The binder covers a mostly helical patch of (S)-2-haloacid dehalogenase from Alphaproteobacteria, where charged side chains surround a tryptophan, leucines and glycines. Every statement about binding here, like every structure, comes from computation rather than experiment.

Target: MTLNAIAFDAYGTLFDVYSVSSEAEDLMPGKGAKLATIWRDKQIEYTRLRNMCDKYEDFWRVTGDALDYACAALDVELPLSSRDRLLGKYSELSAFPENAAQLQRLKDAGITLSILSNGTPRMLDQAVKASGLSGYFEHVLSVDSVKRFKTAPEAYQMGPDTFDCDASEILFVSSNCWDICGATWFGYRTFWLNRHGLPLERLGVRPHCIGSSMQDAADYALELV

Starting minibinder: MTNQERFDKLLKEAYAKYGKKNHEKVYVYIYEKFLEAGVDEYDEELQDIMFALRKQFEEEAAQ

Predicted starting complex, target first:
Amino acid sequence: MTLNAIAFDAYGTLFDVYSVSSEAEDLMPGKGAKLATIWRDKQIEYTRLRNMCDKYEDFWRVTGDALDYACAALDVELPLSSRDRLLGKYSELSAFPENAAQLQRLKDAGITLSILSNGTPRMLDQAVKASGLSGYFEHVLSVDSVKRFKTAPEAYQMGPDTFDCDASEILFVSSNCWDICGATWFGYRTFWLNRHGLPLERLGVRPHCIGSSMQDAADYALELV
Amino acid sequence: MTNQERFDKLLKEAYAKYGKKNHEKVYVYIYEKFLEAGVDEYDEELQDIMFALRKQFEEEAAQ
Repeated sequence: MTLNAIAFDAYGTLFDVYSVSSEAEDLMPGKGAKLATIWRDKQIEYTRLRNMCDKYEDFWRVTGDALDYACAALDVELPLSSRDRLLGKYSELSAFPENAAQLQRLKDAGITLSILSNGTPRMLDQAVKASGLSGYFEHVLSVDSVKRFKTAPEAYQMGPDTFDCDASEILFVSSNCWDICGATWFGYRTFWLNRHGLPLERLGVRPHCIGSSMQDAADYALELV
Repeated sequence: MTNQERFDKLLKEAYAKYGKKNHEKVYVYIYEKFLEAGVDEYDEELQDIMFALRKQFEEEAAQ
């Protein structure tokens, strides 16, 4: 199999969401970590429910709704501008420190780089710009174009459609094991960037490769060219 | 009326009602008036306008 492109997940893979948790802790001292956990859990849960029930709303709405749930669950009331500032952190994320160097290695090797994400086009454009990663990605693929969140097959189909190749010729890189499971089932070659040493999802599928950093992902991709 | 023209008018109204330093009341007033006018709460242009206002208020608060 030849490698035609790499598709990266965005949040938690390319973009470090630490500032979201940090801002939450600043706004609600002692509750920031709990908020971030509930918020992320509901954000993902709502994408699943909206897929299953054919009630699509874009990721920006889902993220806002999940934040409102998380605040209510913790009995926290934020001033509206503070709530909007916290939500807006998804548009101001930094890249993980090693990303620029590793993306440059891949680009110098002639590999086409792309993003494949649940994020809206606006969210992704803002995050790419704010993180300093402009110019690395030939394509930024948002599920908003197909109105189906990961792990629906329609979301993963965007890669083969964009690159005019088989999914097995695209390397999908994600820090989220559930996303790796979905992409592997669909037929992508997959690298799980297991940054935190978490166990595999117990869904009966394994990534093609596992590593702990973007350098490991880049090393694997360069072995495939 | 464009969303920017509506914002400019509402900002003057909010400042007259609450003063320039009551950032949260000014923010809420403007946002609610946009919603009353039928603009969706997640409208991208509205989000850009309100983002710019938040940045202005943050800069003012830091002085």

The binder presents its second and third helices and the loop between them. Each design is compared with the reference, the best design so far, which is initially the starting sequence. Edits always name binder residues.

## Design 1: p.Asp48Ser

The p.Asp48Ser variant, set against the reference, is predicted to be a weaker binder. Asp48, on helix 3, forms a salt bridge with target Arg122, which neutral serine cannot replace. That may matter in this background, but the variant has no reliable pose to inspect.

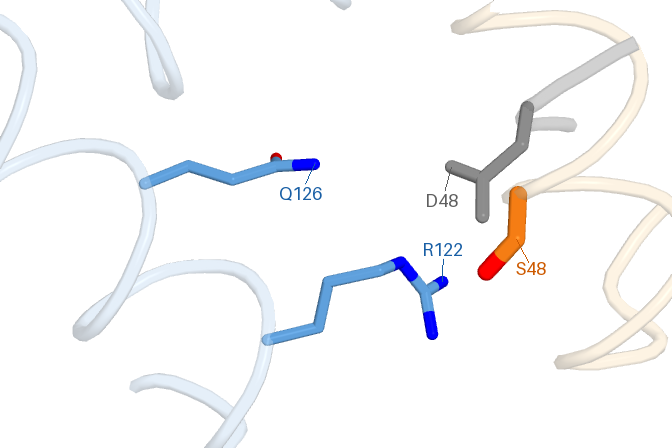
The p.Asp48Ser edit near target Arg122 and Gln126, with the old side chain gray, the new one orange and target residues blue. Here and below, any dashes link polar atoms that lie close in one sampled model; some don't hold up in repeat predictions, and the text doesn't count them.

## Design 2: p.Glu44Lys + p.Glu58Arg

With p.Glu44Lys + p.Glu58Arg, the binder is predicted to bind far less tightly. On helix 3, Glu44 lies against target Arg122 and Glu58 grazes target Arg85. Positive charges facing arginines could repel, though the placement becomes uncertain and neither edit can be blamed alone.

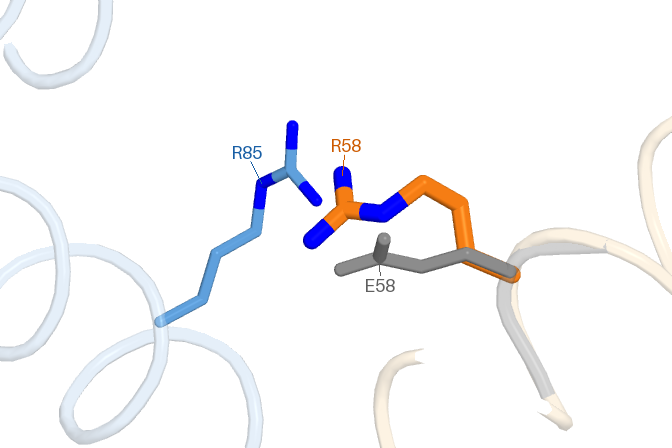
The p.Glu58Arg edit near target Arg85, overlaid on the earlier pose.

## Design 3: p.Gln47Phe

Against the target, p.Gln47Phe makes for a better binder in the model. Gln47, on helix 3, only brushes target Trp60 and Arg122. Phenylalanine settles against target Trp60, Asp84, Leu87 and Gly88, probably filling a largely nonpolar hollow. This design becomes the reference.

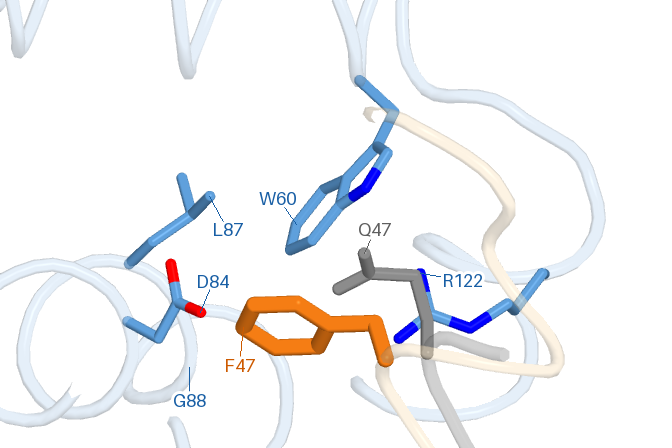
The p.Gln47Phe edit with target Trp60, Asp84, Leu87, Gly88 and Arg122.

## Design 4: p.Glu24Trp + p.Asp40Tyr

There is reason to expect that p.Glu24Trp + p.Asp40Tyr makes binding much weaker. Glu24, on helix 2, rests on target Pro79 and hydrogen-bonds to the target's Leu80 and Ser81 backbone and Ser81 side chain. Loop residue Asp40 pairs with target Arg61. Bulky aromatics presumably suit one or both polar sites poorly, and no dependable pose emerges.

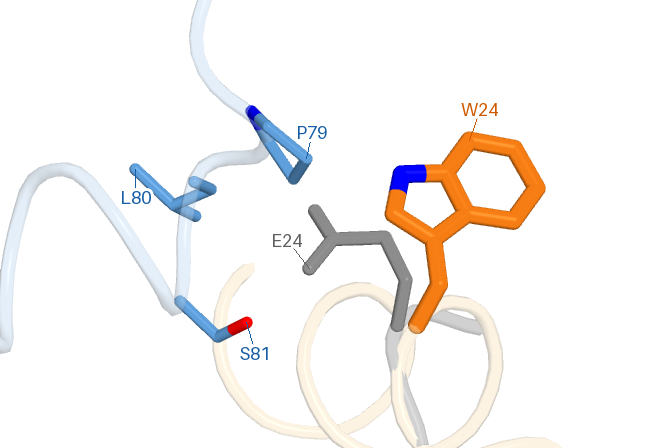
The p.Glu24Trp edit near target Pro79, Leu80 and Ser81, overlaid on the earlier pose.

## Design 5: p.Phe47Val + p.Arg54Val

The predicted effect of p.Phe47Val + p.Arg54Val is that binding gets weaker. Val47 reaches only target Trp60, while position 54, also on helix 3, trades contact with target Asp84 for Arg85. An underfilled hollow is a plausible cause, but the edits are not separated here.

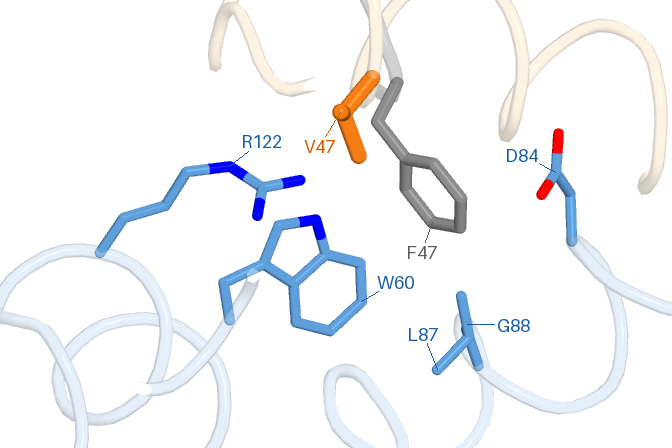
The p.Phe47Val edit with target Trp60, Asp84, Leu87 and Gly88.

## Design 6: p.Tyr27Ile

The p.Tyr27Ile variant is modelled as a far weaker binder than the reference. Tyr27, on helix 2, covers target Leu80, Ser81 and Asp84 and hydrogen-bonds to that aspartate. Isoleucine makes no lasting contact, suggesting that a greasy side chain cannot substitute for tyrosine's reach and polar tip.

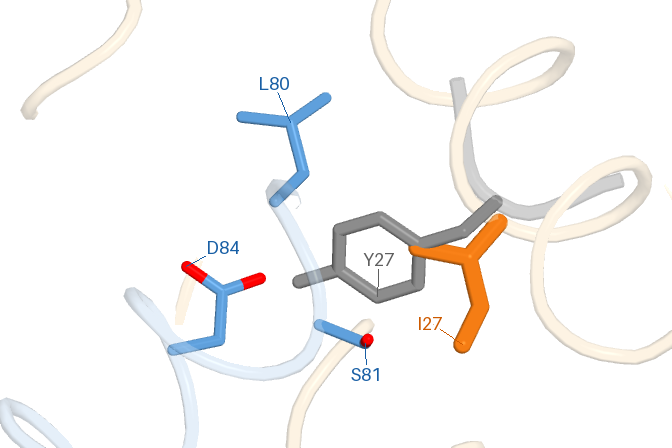
The p.Tyr27Ile edit with target Leu80, Ser81 and Asp84.

## Design 7: p.Tyr42Ile

With p.Tyr42Ile, the binder is expected to bind much less tightly. Tyr42, in the loop, lies on target Trp60, Arg61 and Gly64 and hydrogen-bonds to target Asp65 and Arg83. Isoleucine offers neither a flat ring nor a hydroxyl, which may explain why the model cannot place this binder with confidence.

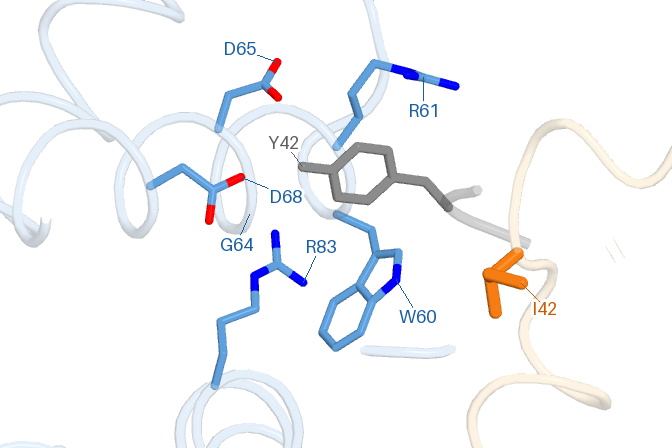
The p.Tyr42Ile edit near target Trp60, Arg61, Gly64, Asp65 and Arg83, overlaid on the earlier pose.

## Design 8: p.Tyr31Lys + p.Asp48Ser

In the prediction, p.Tyr31Lys + p.Asp48Ser makes for a better binder. On helix 2, Lys31 keeps tyrosine's contact with target Leu80 and adds a salt bridge to target Asp84, despite the nearby positive charge of target Arg83. Ser48 hydrogen-bonds to target Arg122, replacing aspartate's salt bridge there and its hydrogen bond to target Gln126.

The serine edit was unfavorable in Design 1, so lysine is a tempting explanation. However, the background now includes Phe47, and lysine is never tested alone. Both edits enter the reference.

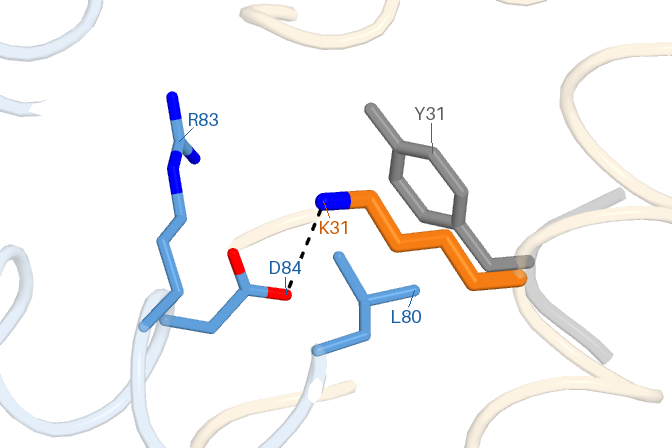
The p.Tyr31Lys edit with target Leu80, Arg83 and Asp84.

## Design 9: p.Tyr42Arg

We can expect p.Tyr42Arg to make binding far weaker. Arginine forms salt bridges with target Asp65 and Asp68, but leaves target Trp60 and Gly64 and brings a like charge near target Arg83. Binder Glu24 also loses its backbone hydrogen bonds. The new charge pairs apparently cannot compensate for tyrosine's fit.

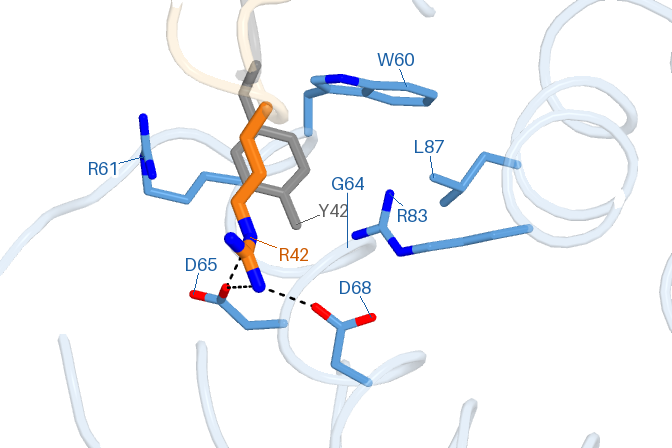
The p.Tyr42Arg edit with target Trp60, Gly64, Asp65, Asp68 and Arg83.

## Design 10: p.Glu24Met + p.Arg54Tyr

The computed effect of p.Glu24Met + p.Arg54Tyr is much weaker binding. Methionine lacks glutamate's hydrogen-bonding oxygens, and tyrosine replaces an arginine lying against target Asp84 and Arg85. With no trustworthy pose, this pair leaves either edit a suspect.

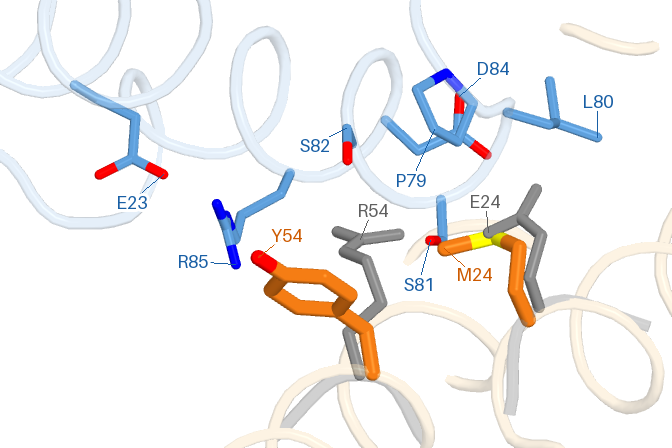
The p.Glu24Met + p.Arg54Tyr edits near target Pro79, Leu80, Ser81, Asp84 and Arg85, overlaid on the earlier pose.

## Design 11: p.Phe47Val

The p.Phe47Val variant, set against the reference, is a far weaker binder in the model. Valine touches target Trp60 and Arg122 but gives up Asp84, Leu87 and Gly88, and binder Glu24 loses its backbone bonds. Now isolated, the edit suggests that this hollow needs size as well as hydrophobicity.

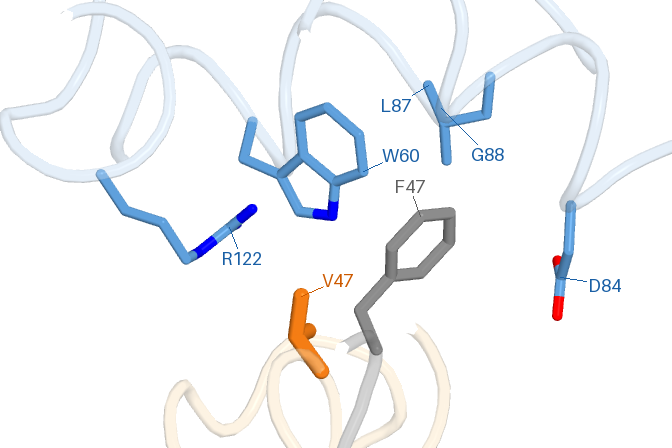
The p.Phe47Val edit with target Trp60, Asp84, Leu87, Gly88 and Arg122.

## Design 12: p.Glu24Gln

With p.Glu24Gln, the binder is predicted to hold the target far less tightly. Glutamine merely skims target Pro79 and Ser81, and binder Tyr27 and Val28 come away from target Leu80. Since the shape hardly changes, the carboxylate probably matters: it accepts hydrogen bonds well from backbone NH groups at the start of a helix.

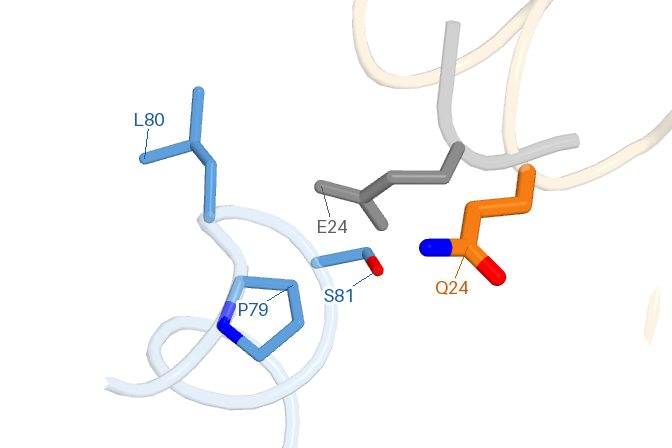
The p.Glu24Gln edit with target Pro79, Leu80 and Ser81.

## Design 13: p.Phe47Gln

Against the target, p.Phe47Gln makes for a worse predicted binder. The restored glutamine touches and hydrogen-bonds to target Trp60 but misses the rest of the hollow, and binder Glu24 loses hydrogen bonds. The penalty is milder than with valine, perhaps because the bond to Trp60 partly compensates.

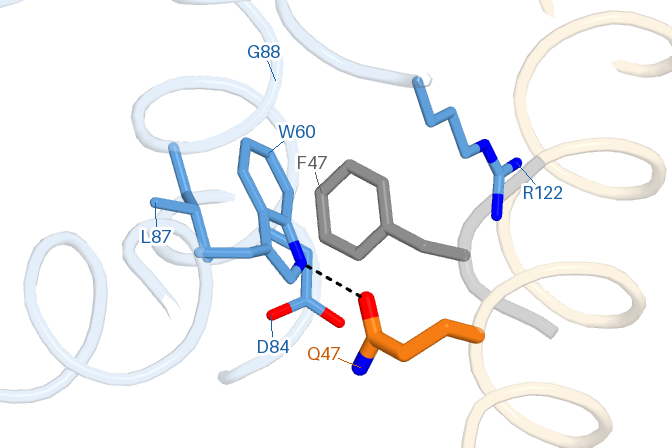
The p.Phe47Gln edit with target Trp60, Asp84, Leu87 and Gly88.

## Design 14: p.Glu24Met

There is reason to expect that p.Glu24Met makes binding much weaker. Even with binder Arg54 intact, no convincing pose forms. Methionine has the length but not the carboxylate, which supports the inference that glutamate's bonds to target Leu80 and Ser81 anchor helix 2.

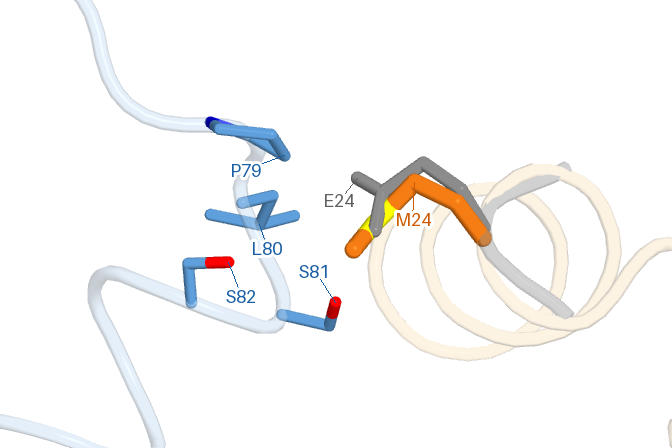
The p.Glu24Met edit near target Pro79, Leu80 and Ser81, overlaid on the earlier pose.

## Design 15: p.Tyr42Phe

The modelled effect of p.Tyr42Phe is that binding gets far weaker. The ring still lies on target Trp60, Arg61 and Gly64, but now touches target Arg83 without a hydrogen bond. Binder Glu44 also loses a salt bridge to target Arg122. Only the hydroxyl is removed, so this site seems to need it along with the ring.

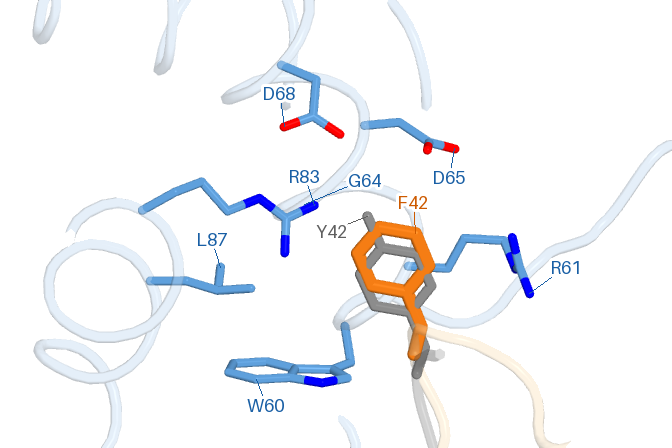
The p.Tyr42Phe edit with target Trp60, Arg61, Gly64 and Arg83.

## Design 16: p.Phe51Glu

The p.Phe51Glu variant is predicted to be a stronger binder than the reference. On helix 3, a ring resting on target Glu92 becomes a like charge beside it, so local contacts do not explain the gain. The benefit may be indirect: binder Arg54 gains contact with target Ser81, and binder Glu58 forms a salt bridge with target Arg85. The edit is kept.

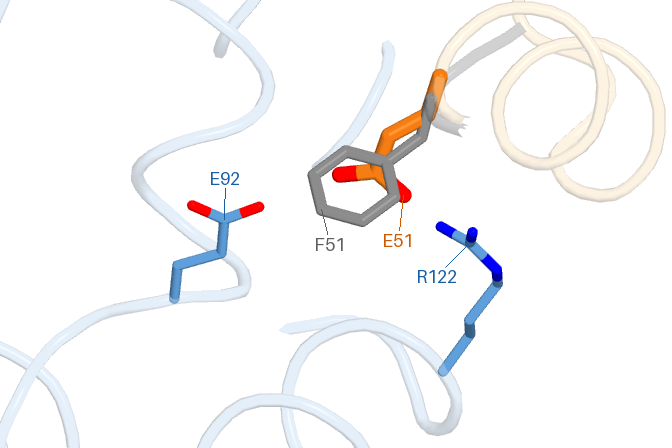
The p.Phe51Glu edit with target Glu92 and Arg122.

## What the target asks of a binder

The best design overall is Design 16, carrying p.Tyr31Lys + p.Gln47Phe + p.Asp48Ser + p.Phe51Glu. It has a confidently modelled interface and is predicted to bind far better than the start.

Final sequence: MTNQERFDKLLKEAYAKYGKKNHEKVYVYIKEKFLEAGVDEYDEELFSIMEALRKQFEEEAAQ

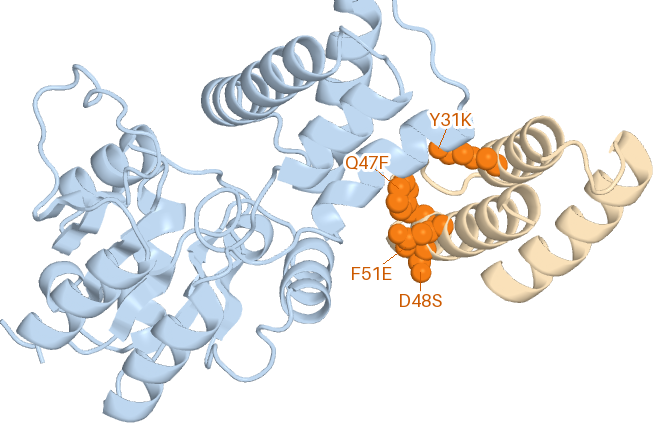
The final complex, with the target pale blue, the binder pale orange and the changed side chains as orange spheres.

The predictions favor four binder anchors. Position 24 wants a carboxylate against target Leu80 and Ser81. Position 27 wants tyrosine reaching target Asp84, and position 42 a tyrosine with its ring on target Trp60 and Gly64 and its hydroxyl at target Arg83. Position 47 wants a large aromatic among target Trp60, Leu87 and Gly88.

Around these, the favored design pairs Lys31 with target Asp84, Lys55 with target Glu92, and Asp40, Glu41 and Glu58 with target Arg61, Arg83 and Arg85, respectively, though these pairings are not tested individually. Glutamate is preferred to phenylalanine at binder position 51, while serine's value at 48 remains unclear.

The predictions argue against shrinking the aromatic anchors, neutralizing Glu24, removing Tyr42's hydroxyl or trading its ring for salt bridges, and turning both Glu44 and Glu58 positive beside the target's arginines.